How does a small protein grip a surface where exposed hydrophobic side chains lie beside a strand edge and charged loops? It has to cover the greasy groups while leaving the polar ones a partner or access to water. Our target, a glycoside hydrolase family 95-like protein from an unclassified Paenibacillus, poses this problem to a 63-residue minibinder. All structures and binding changes here are computed, and none has been checked by experiment.

Target sequence: MLLQSHERDIHLLPALPGEWNEGSVKGLRARGGYTVNVSWANGLLEEATVTADFDGRSSVRYRGQTLDIDFTAGTSVTIGTAEEGLLRIRRGDAGTA

Starting binder: HDDDDDDELVKIPITVDIRIGGEPYSYTVEFTGPKSAFADYDRNRKRYRREARRLILAIILPQ

Modelled complex:
């Protein structure tokens, strides 16, 4: 009874076991039309990629940090960490063709 | 002198079956690390599957 349909957090790695040093999981379908791939290394988030089927807004959570993102249909956002583990969108553009 | 006593890296895939809206899905989490860190894999397989499931559900069924 705790679920509320208006809470839309994509929660990355909520309790990564310490012995899982490096790893990944791909193709996770989050509610709202998102496809999420996640990788970690050294026990910490390395990269998450969220691809949106629709325009929309969603939040990504990692270790008590939340990053609110406005997605454009058909695009991907890549998320990682900066110094001290700060959650950050890396570049929204991969269009350096 | 060379010791492969090392912690040779090993890859462990954990596949979890989950129902979403009544439909069954299977997802695989892959992770690697020093062999010694996974020495008890066979004994811990249930625990690893539970942890993988938790990681997956946090994304596909947010709270």
């Amino acid at each position: 009874m705790l679920l509320q349909s208006h809470e839309r957090d994509i929660h990355l790695l909520p309790a990564l076991p310490g012995e899982w040093n490096e790893g990944s999981v791909k193709g996770l379908r989050a509610r709202g039309g998102y496809t999420v791939n996640v990788s970690w290394a050294n026990g910490l988030l390395e990269e998450a990629t969220v691809t949106a089927d629709f325009d929309g807004r969603s939040s990504v959570r990692y270790r008590g940090q939340t990053l609110d993102i406005d997605f454009t249909a058909g695009t991907s956002v890549t998320i990682g960490t900066a110094e001290e583990g700060l959650l950050r969108i890396r570049r929204g553009d991969a269009g350096t063709a | 002198h060379d010791d492969d006593d090392d912690d040779e890296l090993v890859k462990i895939p954990i596949t979890v079956d989950i129902r979403i809206g009544g439909e069954p899905y299977s997802y695989t989490v892959e992770f690697t690390g020093p062999k010694s860190a996974f020495a008890d894999y066979d004994r811990n397989r249930k625990r690893y599957r539970r942890e993988a499931r938790r990681l997956i559900l946090a994304i596909i069924l947010p709270q």

The binder's second strand pairs with the target's backbone, while its second helix runs from the target's Trp20 to Leu28. Each variant carries swaps in the best binder so far, the template.

## Positions 48 and 59

What happens with histidine in place of Tyr48 and alanine in place of Ile59? The pair is predicted to be very harmful. Tyr48 rests on the target's Glu19 and Trp20, and Ile59 on its Ile10, Leu28 and Val36, but the variant cannot be placed reliably. Shrinking both may loosen two separate footholds.

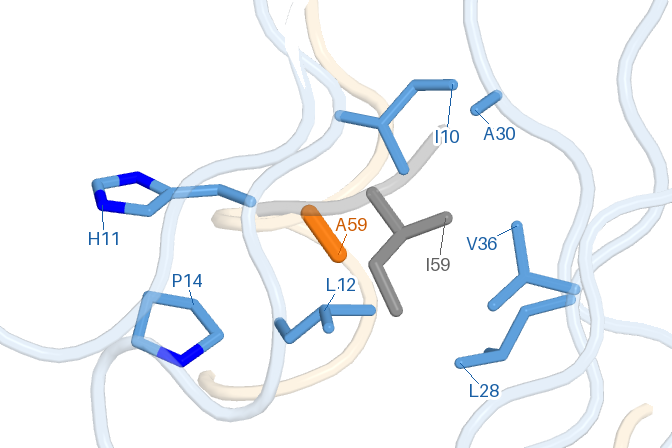
Alanine in place of Ile59 near the target's Ile10, Leu28 and Val36, with the old side chain gray, the new one orange and target residues blue. The close-ups each come from a single predicted structure, whose polar contacts are dashed; the discussion ignores those that don't recur across predictions.

## Position 31

What about valine in place of Phe31? The calculation favors it, and it becomes the template. Phenylalanine meets the target's Trp20, whereas valine meets both Trp20 and Trp40, although the binder's Val29 loses Trp20. A compact, branched residue suits a strand and may fit more closely here.

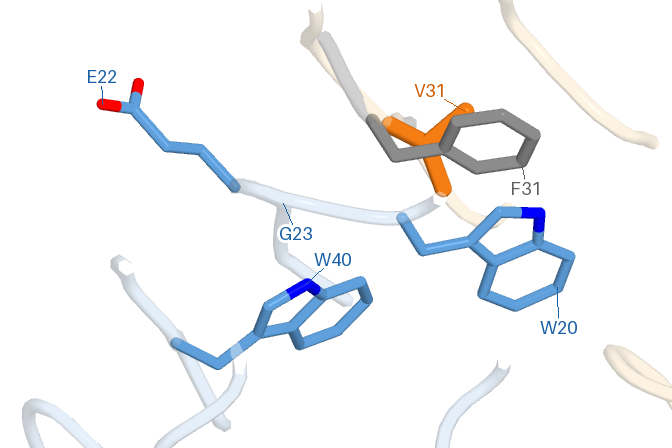
Valine in place of Phe31, beside the target's Trp20 and Trp40.

## Positions 30 and 58

How does the binder fare with asparagine in place of Glu30 and proline in place of Ala58? It is expected to be a weaker binder. Position 30 keeps its backbone hydrogen bond to the target's Ser24, and proline still touches the target's His11 and Pro14. The backbone bond to His11 disappears, though that need not be the cause.

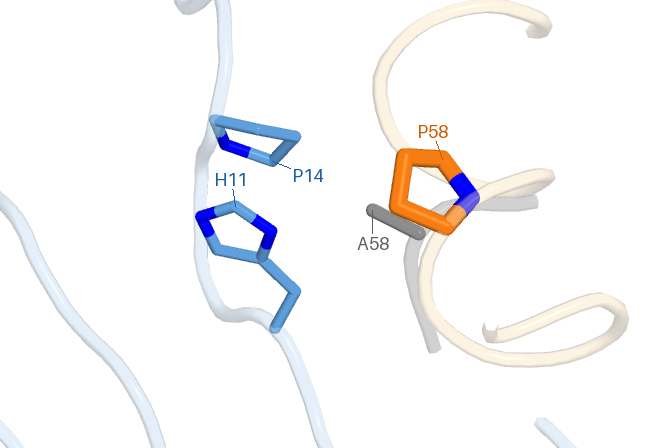
Proline in place of Ala58, beside the target's His11 and Pro14.

## Positions 21, 37 and 60

What comes of aspartate in place of Gly21, methionine in place of Ala37 and valine in place of Ile60? Together they are predicted to stabilize the complex, and all are carried forward. Methionine lies against the target's Glu19 and Trp20, where alanine only grazes Glu19. Valine retains the target's Leu28, position 21 has no lasting contact, and the binder's Leu55 gains the target's Pro14, Leu16 and Trp20. Fuller hydrophobic coverage may explain the gain, but no swap is isolated.

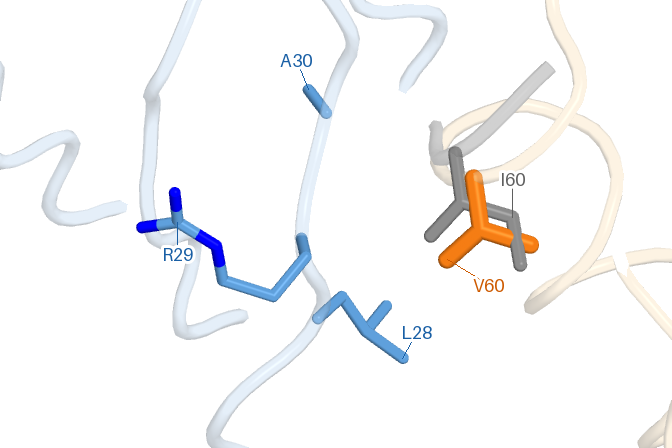
Valine in place of Ile60, near the target's Leu28 and Arg29.

## Positions 30 and 52

Would isoleucine in place of Glu30 and valine in place of Ala52 help? This variant is inferior by the score. The backbone bond to the target's Ser24 survives, and Val52 covers its Trp20 more than alanine does. However, the binder's Ile14 and Leu55 lose that ring, and its Arg47 loses a salt bridge to the target's Glu19, suggesting that added bulk displaces neighbors.

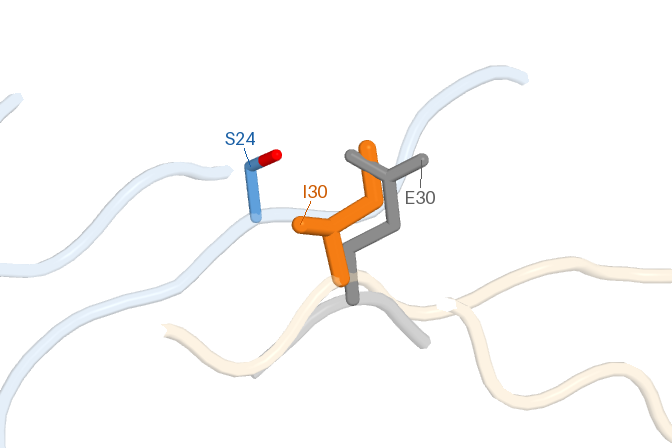
Isoleucine in place of Glu30, opposite the target's Ser24.

## Positions 30, 48 and 59

What follows from glutamine in place of Glu30, lysine in place of Tyr48 and valine in place of Ile59? They are predicted to destabilize the complex severely, and no dependable arrangement emerges. Removing an aromatic ring from the target's Trp20, or shortening the side chain among its Ile10, Leu28, Ala30 and Val36, could be responsible.

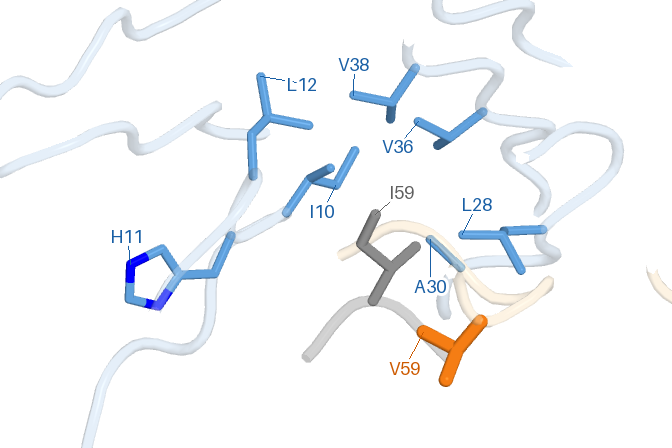
Valine in place of Ile59, overlaid on the template's pose near the target's Ile10, Leu28 and Val36.

## Position 29

Does isoleucine in place of Val29 make a difference? It is predicted to be harmful. Isoleucine keeps the target's Val25 and Trp40 and adds Trp20, but the binder's Leu55 loses Trp20 and its Ile59 loses the target's Ile10. One extra carbon on the strand may push the helix out of position.

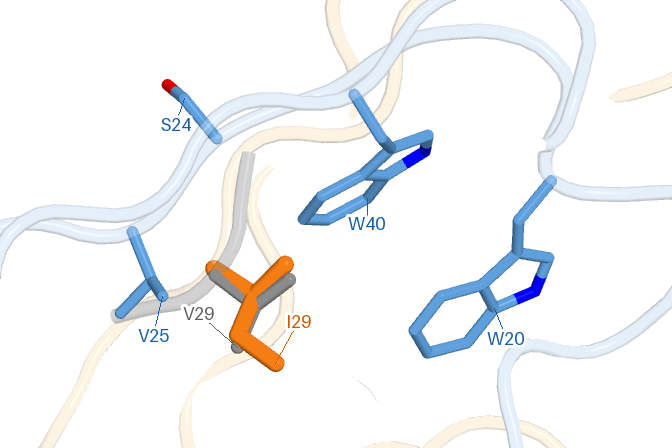
Isoleucine in place of Val29, among the target's Trp20, Val25 and Trp40.

## Positions 30 and 58 again

How about aspartate in place of Glu30 with proline in place of Ala58? This pair is predicted to be helpful and enters the template. Aspartate keeps the backbone bond to the target's Ser24. Proline retains the target's Pro14, while contact with its His11 passes to the binder's Ile59, and the binder's Arg47 loses its salt bridge. These contacts do not clearly explain the gain. The earlier proline variant differs in both residue 30 and its template, so neither swap earns sole credit.

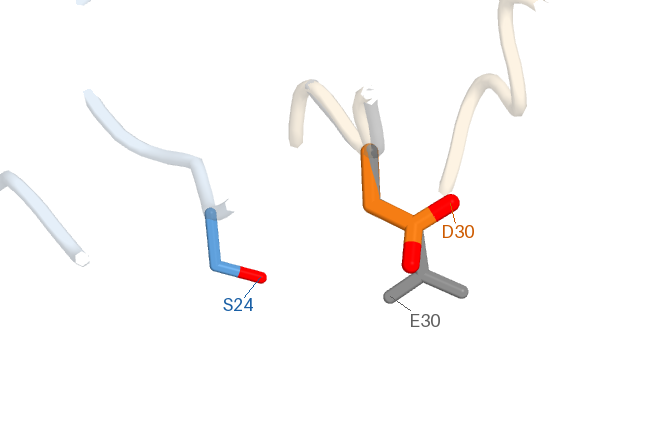
Aspartate in place of Glu30, opposite the target's Ser24.

## Positions 30, 60 and 62

What should we expect from glutamate in place of Asp30, threonine in place of Val60 and isoleucine in place of Pro62? The calculation strongly disfavors them. The bond to the target's Ser24 remains, but threonine brings a hydroxyl near its Leu28. Proline's contact with the target's Arg31 gives way to glancing touches on Glu7, Asp9 and Arg31. Added polarity and a looser tail may both contribute.

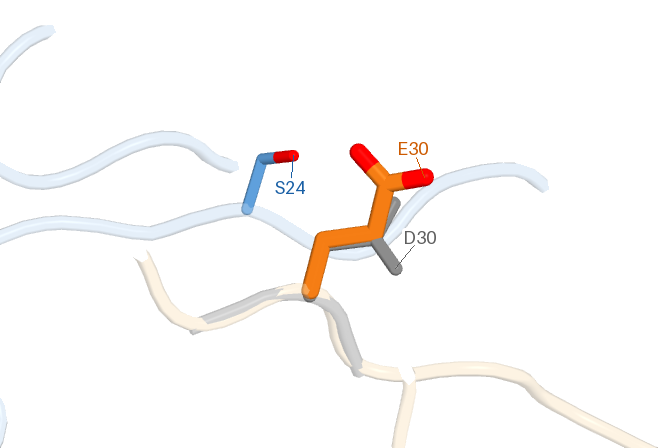
Glutamate in place of Asp30, opposite the target's Ser24.

## Position 51

What does asparagine in place of Glu51 do? It is predicted to be harmless, with no clear gain, so the template stands. Both residues lie against the target's Pro17 and Trp20, suggesting that the negative charge is dispensable.

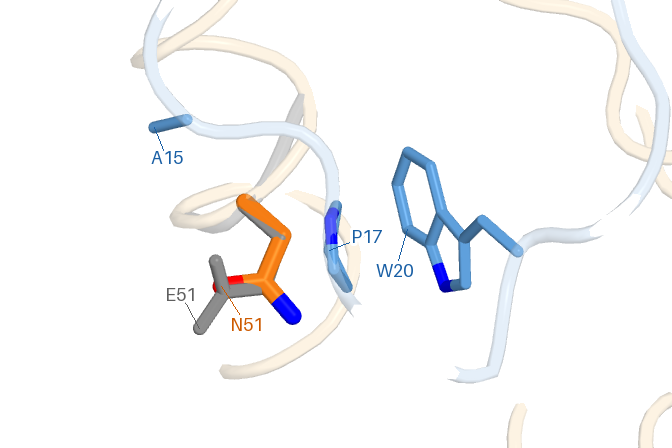
Asparagine in place of Glu51, beside the target's Pro17 and Trp20.

## Positions 27, 32 and 54

Where do arginine in place of Tyr27, lysine in place of Thr32 and tyrosine in place of Arg54 lead? This variant is expected to be a much weaker binder. The original residues meet the target's Leu28, Glu22 and Ala15 respectively, with Thr32 also bonding through its backbone. Without a trustworthy model of the new complex, we cannot say which contact matters.

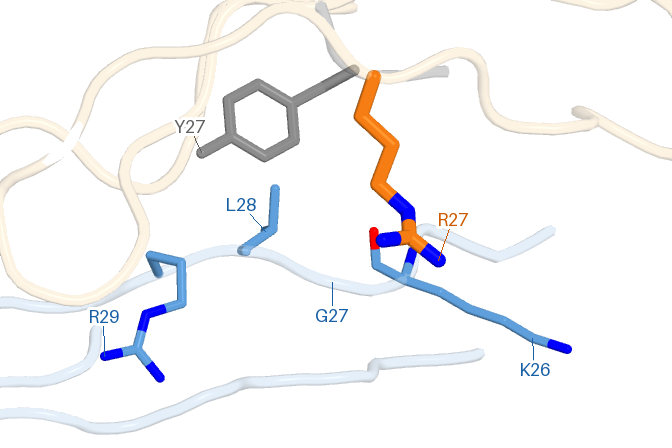
Arginine in place of Tyr27, overlaid on the template's pose near the target's Lys26, Leu28 and Arg29.

## Position 51 again

And phenylalanine in place of Glu51? It is far inferior by the score. The target partners remain Pro17 and Trp20, so the contacts offer no explanation. Since asparagine is tolerated, the ring may be too bulky or too nonpolar.

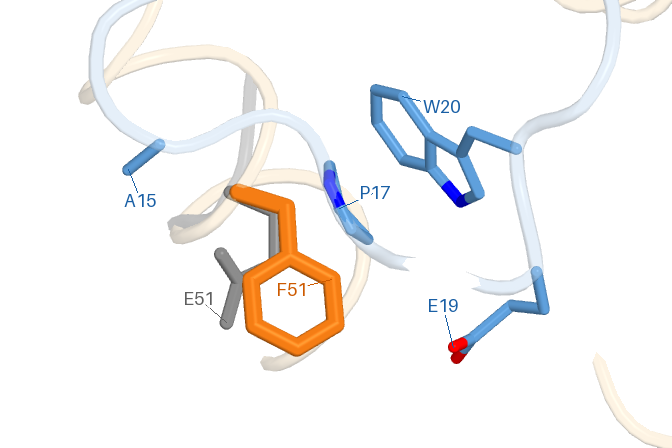
Phenylalanine in place of Glu51, near the target's Pro17, Glu19 and Trp20.

## Positions 59, 60 and 63

What results from glutamate in place of Ile59, phenylalanine in place of Val60 and arginine in place of Gln63? The combination is predicted to be very harmful. Residue 59 leaves its hydrophobic cluster and 60 leaves the target's Leu28, both merely skimming the area around Arg29. Residue 63 trades a faint touch on the target's Glu7 for one on Arg31. The cost of burying a carboxylate is a plausible contributor.

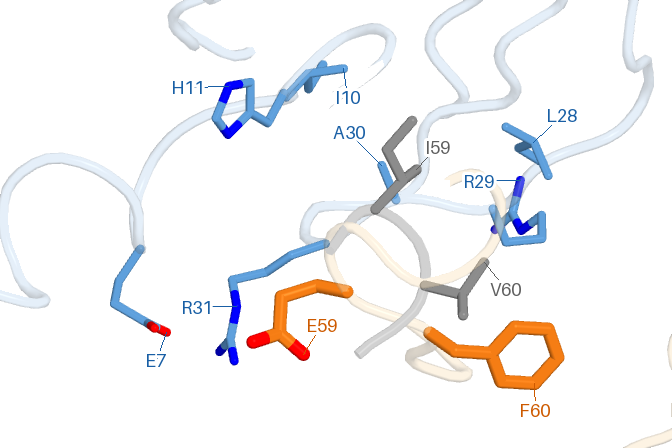
Glutamate in place of Ile59 and phenylalanine in place of Val60, near the target's Ile10, Leu28 and Arg29.

## Positions 30, 55 and 59

How do glutamate in place of Asp30, isoleucine in place of Leu55 and leucine in place of Ile59 compare? They are disfavored by the calculation. The bond to the target's Ser24 holds and the binder's Arg47 regains its salt bridge, but residue 55 loses the target's Trp40 and 59 loses its His11. Branching may matter even when size is unchanged.

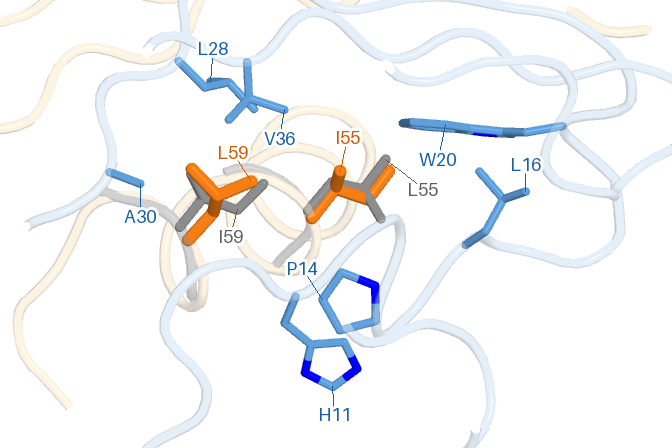
Leucine in place of Ile59 and isoleucine in place of Leu55, near the target's His11, Trp20 and Leu28.

## Positions 27, 56 and 62

What if we put lysine in place of Tyr27, leucine in place of Ile56 and aspartate in place of Pro62? The swaps are predicted to destabilize the complex greatly, leaving its geometry uncertain. Tyr27 and Ile56 both cover the target's Leu28, and Pro62 meets its Arg31, so one patch may lose several supports together.

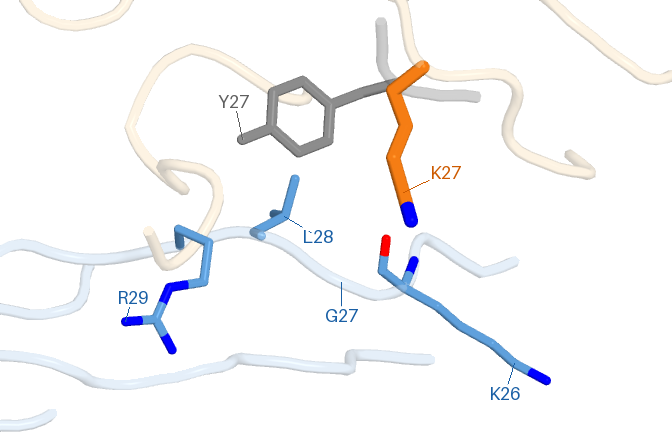
Lysine in place of Tyr27, overlaid on the template's pose near the target's Lys26, Leu28 and Arg29.

## Position 9

Does arginine in place of Leu9 change anything? The calculation is essentially indifferent, and the template keeps leucine. Arginine forms a salt bridge with the target's Glu22, where leucine has no persistent contact. Competition from water may leave that bridge worth little.

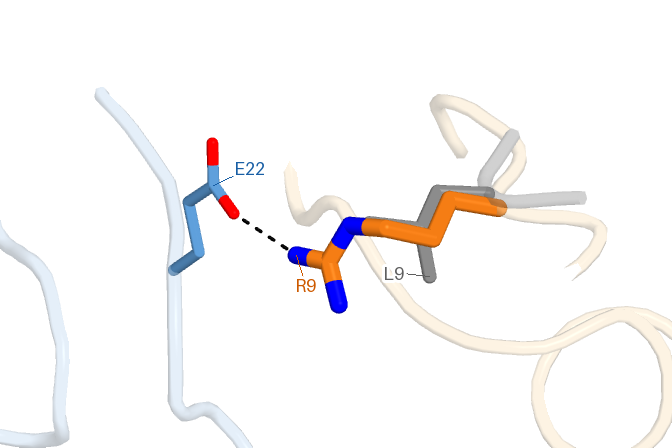
Arginine in place of Leu9, beside the target's Glu22.

## Position 62

What about glycine in place of Pro62? We expect a weaker binder from the calculation. Proline rests against the target's Arg31, which glycine hardly reaches. Losing the ring probably costs both contact surface and stiffness.

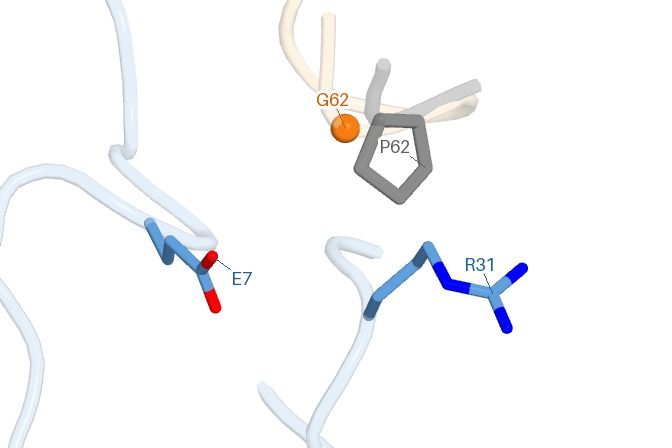
Glycine in place of Pro62, near the target's Glu7 and Arg31.

## Positions 27, 59 and 60

How do serine in place of Tyr27, leucine in place of Ile59 and tyrosine in place of Val60 fare? The calculation heavily disfavors this variant. Serine only brushes the target's Leu28, and Leu59 loses its Ala30. Tyr60 spans the target's Leu28 and Arg29, but the binder's Leu55 loses Trp20. The larger ring apparently cannot offset poorer packing elsewhere.

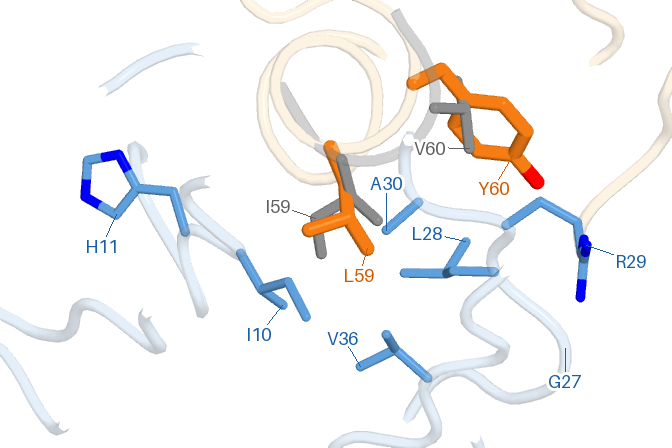
Leucine in place of Ile59 and tyrosine in place of Val60, near the target's Leu28, Arg29 and Ala30.

## What the target wants

The best design, far superior to the start by the score, carries Asp21, Asp30, Val31, Met37, Pro58 and Val60.

Final sequence: HDDDDDDELVKIPITVDIRIDGEPYSYTVDVTGPKSMFADYDRNRKRYRREARRLILPIVLPQ

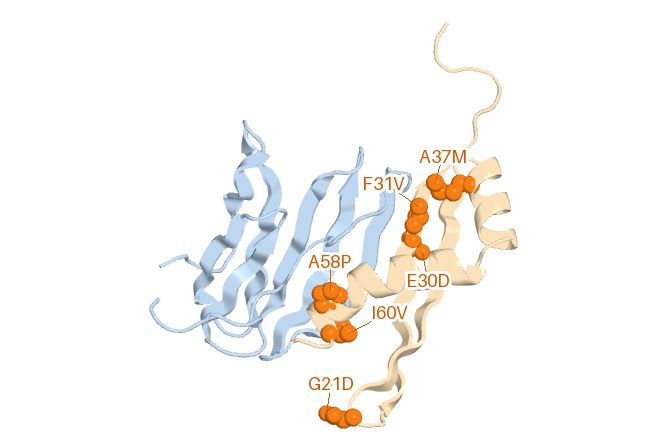
The final complex, with the target pale blue, the binder pale orange and side chains that differ from the start as orange spheres.

The predictions favor a binder strand that bonds through the backbone at positions 30 and 32 to the target's Ser24 and Glu22, with compact valines at 29 and 31. Around the target's Trp20, the favored binder has aromatic Tyr48, aliphatic Leu55 and a polar residue at 51, with Met37 nearby. Around the target's Leu28, it has hydrophobic Tyr27, Ile56, Ile59 and Val60, followed by a rigid Pro62 against the target's Arg31. The preferences at 29, 31, 51 and 62 rest on single swaps, while the others are inferred from combinations.

The predictions discourage extra bulk at 29 and 31, phenylalanine at 51, glycine at 62, and combinations that put small or charged residues at 27 or 59 or replace Tyr48. They favor closely fitted hydrophobic packing and show little reward for an added salt bridge.